Biochemist: The target is a protein from the Terrabacteria group annotated as a phospholipid:diacylglycerol acyltransferase, possibly just one domain of it. Its sequence is: MNCLVCSEQKHFYDQVRVRKEVFIIEQKVPIEEEYDVYDSDAIQFIVYDGEKPVGAARYRIVKKRGKIERVCILKEYRKKGVGRLLMNSMENHIKLHADVNELILNSQCTALDFYRRLGYQEFGDLFLDANIEHKSMKKLI

The starting binder is an antibody Fv: VH: QVQLQQSGAELVKPGASVKISCKASGVPFFLDAMNWVKQRPGKGLEWIGQIFPYAGITNYNGKFKGKATLTADKSSSTAYMQLSSLSSEDSAVYFCARKEFNILISGMDYWGQGTSVTVSS VL: DIQMTQTTSSLSASLGDRVTISCRASQDTESDLNWYQQKPDGTVKLLIYYDDKLHSGVPSRFSGSGSGTDYSLTISNLEQEDIATYFCQQKTYKPVTFGGGTKLEIK

Predicted starting complex, target first:
């Protein structure tokens, strides 16, 4: 398993494909909501198993905080440490490059325990995004 | 080494269409959006929209839907903007602009030289 | 749409002066306010991003400040090459919007 910051066309194409598979095909997110103007502001990440793209995410800077978004893993690769690898790689990149003290994300409610184990704490109320229940989470770094 | 080279000035008649090109060199063309910006004298800068070449995805300022059409040619590393049904309000300088790939900045740090479009009556 | 207002459209100053250019947003930009310089020849350059971060290669006499809806670009020790029009930009909310510009002249 290898997690990369996207640096060439193939990485970026594969990152978009993993997001399509998980969010658009599996979770039925409308295409116009999944791909947005913020992709240009973000640092894009891809996880490979050999040559197979299996995980993707991005982060960007919002209100002087690192906002982690679009975390997704192919169904057959879940619960195999891919999510932890992806999050650790992003957090390390943020610590080295982003000049921020806090991370934020909006977790699907089914993923709250995953982020809790990584040190994130819930805040705010439940809300819907693309008809899926979410909760905001944060972590000091 | 990053360059965005735009096509030359256009003098066109009302009701016509024009297509402006923006060729990228020294930067991976497919890895970030190409933005288009309009500048009329005294009106400042207006964002027209953007195209992500890697996925063929476009986002338009609603003000320019039906006016501007953004496309890209992967083989030539060139983005295009077509302006249709031209009127005097379309007389402006048009820029392409983008940010460097996968770097933590939020602005557009590379700009083309601008293409002047004049719609004569 | 978020309106970006630069109330001063033109400003004259002397070499060596400290100049401040203001920008007001119609709502909070969430700390993602950018500044651009457009030279008389039309060349556009990014100066400041994320409110106060200096873009690579920009002289340290440029600085950004502000938060929420009120932002400023400051040029200390004004030089001849600083003759330009300065634009603020927000891109937190779609559509991306720019201020009307402030033209800086040396008297």
């Amino acid at each position: 398993m290898n997690c990369l910051v996207c640096s060439e066309q193939k990485h970026f194409y594969d990152q978009v494909r993993v997001r399509k598979e998980v969010f658009i095909i599996e979770q039925k997110v409308p295409i116009e909501e999944e791909y947005d103007v913020y992709d240009s502001d973000a640092i894009q990440f891809i996880v490979y198993d050999g040559e197979k793209p299996v995980g993707a995410a991005r982060y960007r800077i919002v209100k002087k905080r690192g906002k982690i978004e679009r975390v997704c893993i192919l169904k057959e690769y879940r619960k195999k440490g891919v999510g932890r690898l992806l999050m650790n790689s992003m957090e390390n990149h943020i610590k080295l490059h982003a000049d921020v003290n806090e991370l934020i994300l909006n977790s699907q409610c089914t993923a709250l325990d995953f982020y809790r184990r990584l040190g994130y704490q819930e805040f705010g109320d439940l809300f819907l995004d693309a008809n899926i229940e979410h909760k905001s989470m944060k972590k000091l770094i | 080494q990053v360059q965005l080279q735009q096509s030359g000035a256009e003098l066109v008649k009302p009701g016509a269409s024009v297509k402006i090109s923006c060729k990228a060199s020294g930067v991976p063309f497919f890895l970030d959006a190409m933005n288009w910006v309009k500048q009329r004298p005294g009106k400042g800068l207006e964002w027209i929209g953007q195209i992500f070449p890697y996925a063929g995805i476009t986002n338009y300022n609603g003000k320019f839907k039906g006016k501007a059409t953004l496309t890209a040619d992967k083989s030539s590393s060139t983005a295009y903007m077509q302006l249709s049904s031209l009127s005097s309000e379309d007389s402006a300088v048009y820029f392409c602009a983008r940010k460097e790939f996968n770097i933590l900045i939020s602005g557009m740090d590379y700009w083309g030289q601008g293409t002047s479009v004049t719609v004569s009556s | 749409d978020i309106q970006m207002t630069q109330t001063t459209s033109s400003l004259s100053a002397s070499l060596g002066d400290r100049v401040t250019i203001s920008c007001r947003a119609s709502q909070d930009t969430e700390s993602d306010l950018n500044w651009y310089q457009q030279k008389p020849d039309g060349t556009v350059k990014l100066l400041i991003y994320y409110d106060d971060k200096l873009h690579s290669g920009v002289p340290s006499r440029f600085s950004g400040s502000g938060s929420g809806t009120d932002y400023s670009l400051t040029i200390s020790n004004l030089e001849q090459e600083d003759i330009a029009t300065y634009f603020c930009q927000q891109k937190t909310y779609k559509p991306v919007t720019f201020g009307g510009g402030t033209k800086l002249e040396i008297k």

Where does it sit?

Structural biologist: Across helices and loops around the target's Phe12 and Tyr35 to Asp41, extending over a hydrophobic patch at Ile43, Tyr59 and Ile61 to Lys63 and Lys64. All structures are predicted, and each outcome compares computed interfaces, not measurements. Numbering is sequential along each chain; antibody residues are marked VH or VL, and the rest are the target's.

Biochemist: The first design has VH I105L and VL K91L. VH Ile105 has no stable contact, while VL Lys91 forms a salt bridge with Asp41. What happens?

Structural biologist: The modelled interface deteriorates sharply, and the antibody cannot be placed reliably. Leucine cannot pair with Asp41, a plausible cause, though either change could be responsible.

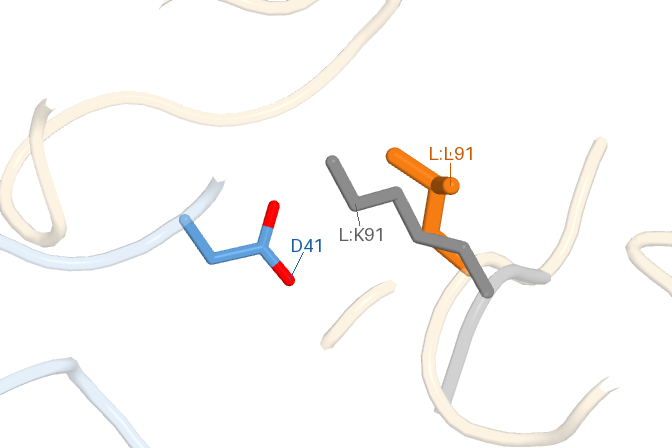
VL K91L is overlaid on the parent pose beside Asp41, with the old side chain gray, the new one orange and the target blue. Throughout, dashed lines are the polar contacts of just the one model drawn; a bond that most other predictions lack is treated as absent in the text.

Biochemist: What about VH L104F with VL D51S? VH Leu104 rests against Ile43, Tyr59, Ile61, His97 and Ala98; VL Asp51 grazes Lys64.

Structural biologist: There is a large deterioration, with no dependable pose. The ring may fit that patch poorly, or removing a negative charge near Lys64 may hurt.

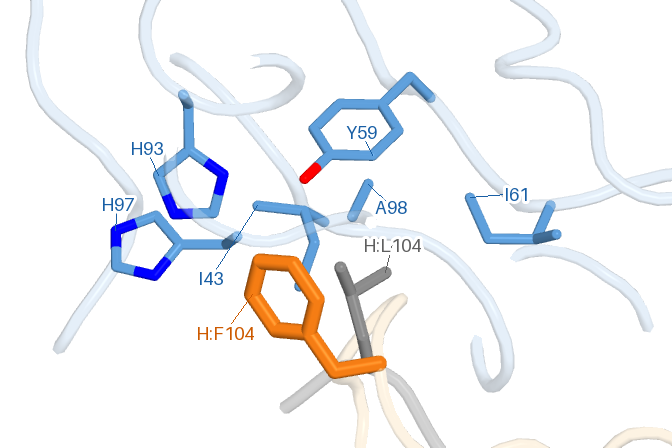
VH L104F is overlaid on the parent pose among Ile43, Tyr59, Ile61 and His97.

Biochemist: And VH K99Y with VL Y50M? VH Lys99 touches Ser40 and Asp41, hydrogen-bonding to the Ser40 backbone, and VL Tyr50 lies against Ile61.

Structural biologist: The modelled interface deteriorates severely. No trustworthy pose emerges, so I can only suspect the loss of an amine near Asp41 or a ring against Ile61.

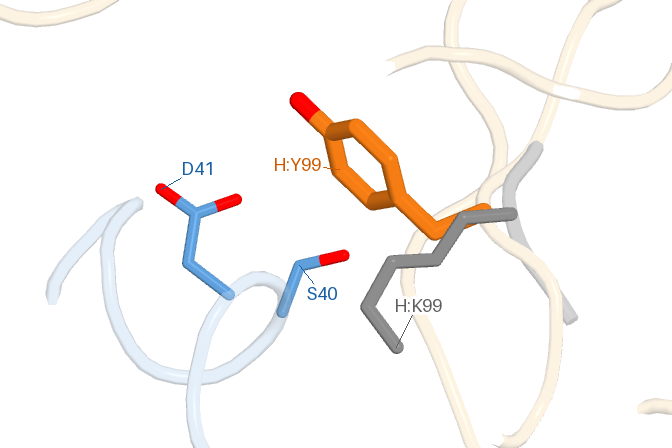
VH K99Y is overlaid on the parent pose beside Ser40 and Asp41.

Biochemist: Next are VH Y54G and VH N102S. The tyrosine contacts Phe12 and Val16, and the asparagine hydrogen-bonds to the Cys6 backbone.

Structural biologist: The result is about level, so the parent sequence, our best so far, stays. Both new residues only brush the target, but the pose shifts: VH Lys99 trades its Ser40 contacts for a salt bridge with Asp41, and VH Asn59 bonds to the Asp36 backbone. That may compensate.

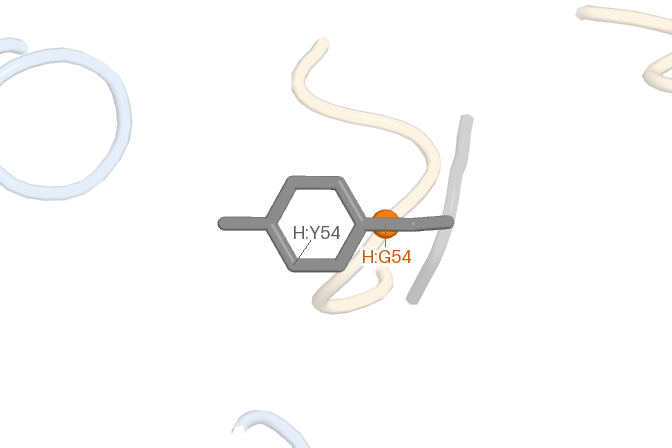
VH Y54G is shown with the parent antibody overlaid on the new pose.

Biochemist: How about VH N59Y and VL Y50V, where the old residues touch Val37 and Ile61 respectively?

Structural biologist: The modelled interface deteriorates greatly, leaving the pose too uncertain to read. Tyrosine may crowd the Val37 region, or valine may fall short of Ile61.

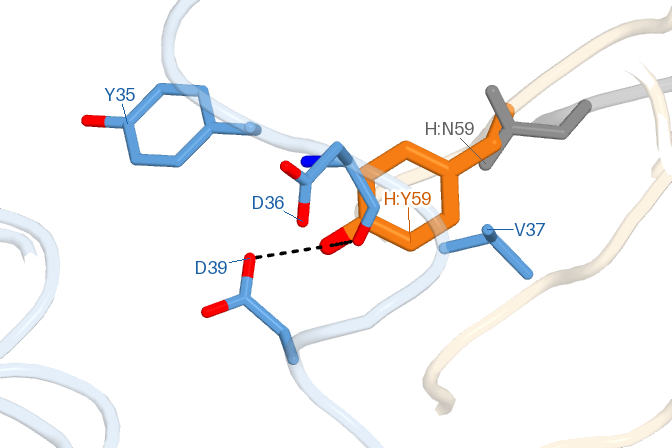
VH N59Y is shown with Tyr35, Asp36, Val37 and Asp39.

Biochemist: VH Ala33 just brushes Ser40, as VL Asp51 does Lys64. What do VH A33I and VL D51E give?

Structural biologist: A deterioration. The isoleucine packs against Ser40 and the glutamate forms a salt bridge with Lys64, while VL Ser31 loses Lys63. These contacts don't readily explain the result.

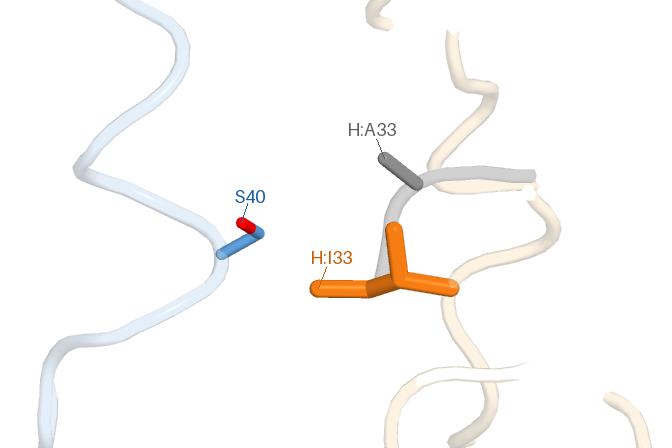
VH A33I is shown beside Ser40.

Biochemist: Then come VH L31P and VL D28E. The leucine contacts Glu8, Gln9 and Phe12; the aspartate pairs with Lys63.

Structural biologist: The modelled interface holds roughly steady, and neither change is kept. Proline retains only Phe12 and the Lys63 salt bridge goes, but VH Pro28 reaches Gln9 and VH Phe30 gains Phe12 and Tyr13, perhaps offsetting the losses.

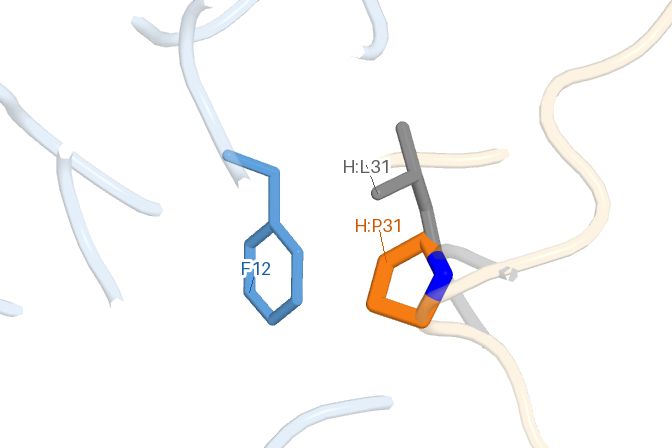
VH L31P is shown beside Phe12, with the parent antibody overlaid on the new pose.

Biochemist: What of VH E100D and VL Y93S? VH Glu100 makes no lasting contact, and VL Tyr93 skims Tyr38.

Structural biologist: The modelled interface improves greatly, and this becomes the parent sequence. Neither position gains contacts, although VH Ala55 now meets Val16 and VL Lys91 packs against Asp41. Smaller side chains may let the loops settle, but the contacts leave so large a gain unexplained.

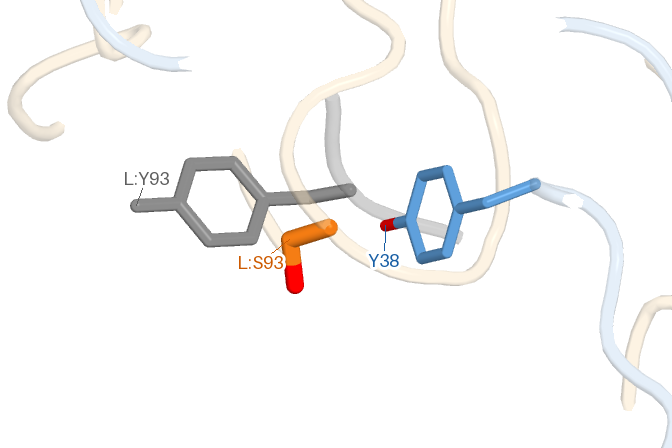
VL Y93S is shown beside Tyr38.

Biochemist: From there, take VH F52I and VH I57T. VH Phe52 covers Asp39 and Ser40, and VH Ile57 touches Val16 and Tyr35.

Structural biologist: A steep deterioration follows. VH Ile52 contacts Val37 instead, VH Thr57 bonds to the Tyr35 backbone, and VH Leu31 loses Glu8 and Gln9. Isoleucine's branching near the backbone may fit badly, or threonine may sacrifice useful hydrophobic contact.

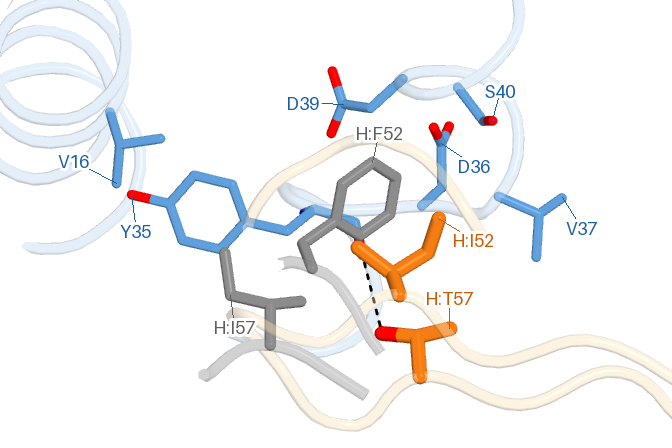
VH F52I and VH I57T are shown with Val16, Tyr35, Val37, Asp39 and Ser40.

Biochemist: And VL E30D with VL V96I? VL Glu30 lies against Lys63, their backbones hydrogen-bonded, while VL Val96 has no consistent contact.

Structural biologist: The modelled interface improves, and both changes join the parent sequence. Aspartate keeps the same contacts, as a backbone bond needs no particular side-chain length, and isoleucine stays off the target. The cause of the gain isn't evident.

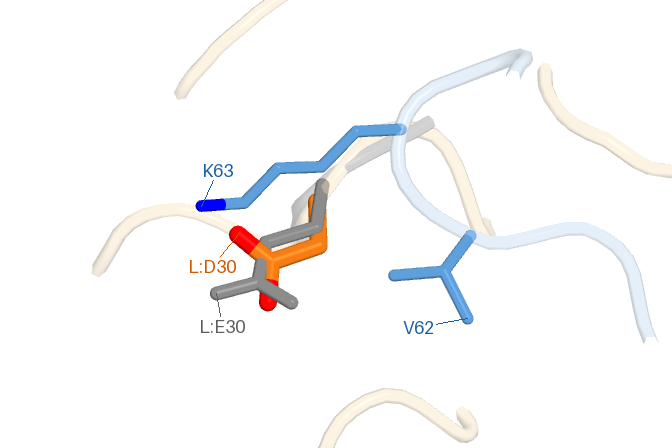
VL E30D is shown beside Val62 and Lys63.

Biochemist: What about VH D32L and VH A33F? The aspartate hydrogen-bonds to Ser40, which the alanine only grazes.

Structural biologist: That design deteriorates markedly. The leucine makes no stable contact, and the new ring takes over Asp39 and Ser40 from VH Phe52. Crowding around Ser40 is a likely contributor.

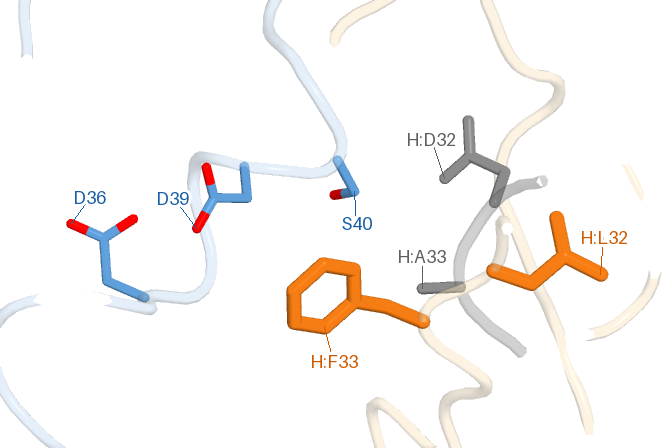
VH A33F and VH D32L are shown with Asp36, Asp39 and Ser40.

Biochemist: Now VH F52L and VH F101L. The first ring rests on Asp39 and Ser40, the second on Ser7 and Phe12.

Structural biologist: Together they improve the modelled interface and enter the parent sequence. VH Leu52 only skims Asp39 and Ser40, while VH Leu101 spans Phe12 and Ser40. VH Phe30 gains Ser7, Glu8 and Phe12, although VH Leu31 loses contacts and VH Asp32 loses its Ser40 bond. The smaller leucines may allow a better overall fit.

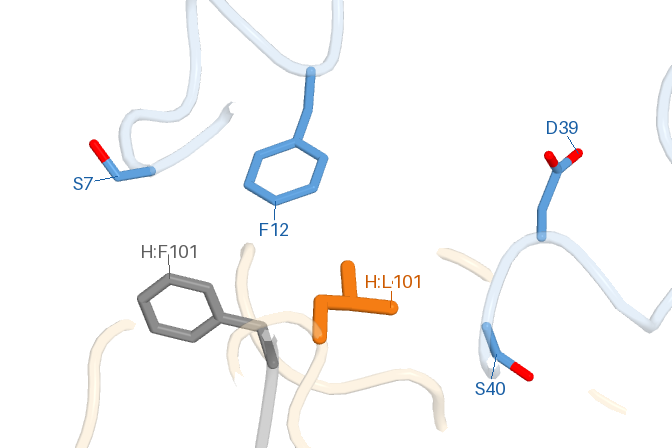
VH F101L is shown with Ser7, Phe12, Asp39 and Ser40.

Biochemist: How do VH N102L and VL K91A fare? VH Asn102 now lightly touches Cys6, Ser7, Phe12 and Ile43. VL Lys91 contacts Val37, hydrogen-bonds with Tyr38 and Ser40, and pairs with Asp41.

Structural biologist: The modelled interface deteriorates. Leucine settles against Ser7 and Phe12, but alanine scarcely reaches Tyr38 and Asp41. Losing the lysine's polar network probably outweighs the added packing.

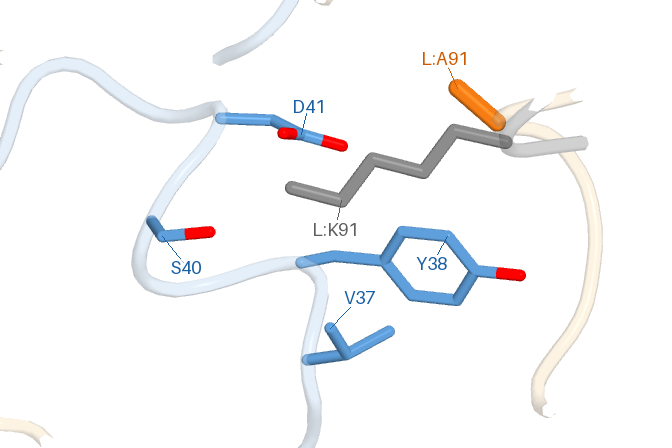
VL K91A is shown with Val37, Tyr38, Ser40 and Asp41.

Biochemist: And VH A33N with VH N59F? VH Ala33 still brushes Ser40; VH Asn59 bonds to the Tyr35 backbone and touches Asp36 and Val37.

Structural biologist: The deterioration is large. VH Asn33 presses on Ser40, and VH Phe59 covers Tyr35 to Val37 but cannot make the hydrogen bond. That loss, or extra bulk at either position, could be responsible.

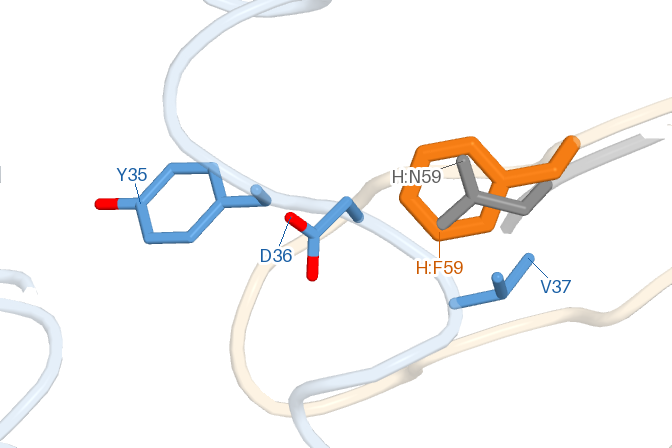
VH N59F is shown with Tyr35, Asp36 and Val37.

Biochemist: What if VH L104F comes with VL K53S? The leucine contacts Ile43, Tyr59, Ile61 and Ala98, and the lysine pairs with Asp99.

Structural biologist: Here the modelled interface deteriorates. Phenylalanine keeps the patch except for Ala98, and serine loses the salt bridge. Both designs carrying VH L104F fall behind, suggesting leucine fits better, though neither isolates it.

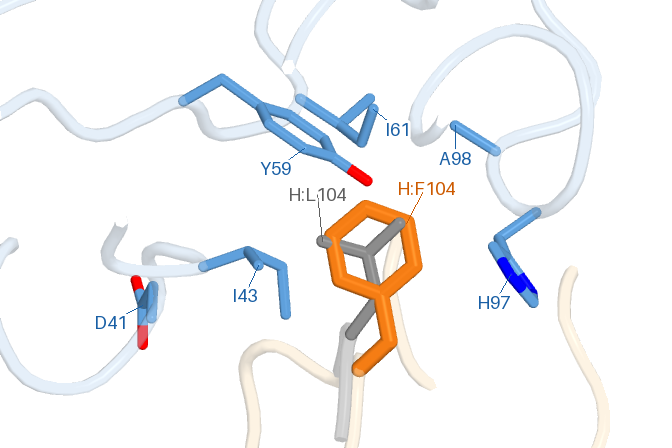
VH L104F is shown among Ile43, Tyr59, Ile61 and Ala98.

Biochemist: Which design is best overall?

Structural biologist: The one carrying VH F52L, E100D and F101L with VL E30D, Y93S and V96I. Its modelled interface is confidently predicted and greatly improved over the start: VH: QVQLQQSGAELVKPGASVKISCKASGVPFFLDAMNWVKQRPGKGLEWIGQILPYAGITNYNGKFKGKATLTADKSSSTAYMQLSSLSSEDSAVYFCARKDLNILISGMDYWGQGTSVTVSS VL: DIQMTQTTSSLSASLGDRVTISCRASQDTDSDLNWYQQKPDGTVKLLIYYDDKLHSGVPSRFSGSGSGTDYSLTISNLEQEDIATYFCQQKTSKPITFGGGTKLEIK

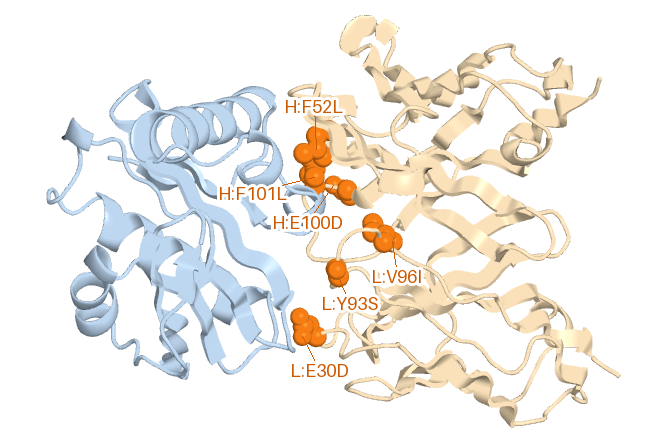
The final complex shows the target in pale blue, the antibody in pale orange and the changed side chains as orange spheres.

Biochemist: So what does this target want from a binder?

Structural biologist: The predictions favor lysines at VL 91 and VH 99 facing Ser40 and Asp41, leucine at VH 104 on the hydrophobic patch, and VL Tyr50 against Ile61. Phe12 suits hydrophobic neighbours such as VH Phe30 and VH Leu101, and the Tyr35 backbone a small hydrogen-bonding partner like VH Asn59. At the edge, VL aspartates complement Lys64, and VL Lys53 meets Asp99.

They also favor leucine at VH 52 and the shorter side chains at VH 100, VL 30 and VL 93. They argue against enlarging VH Ala33, putting rings at VH 59 or VH 104, or removing the central lysines. Since the changes all come in pairs, each preference for a single residue remains an inference.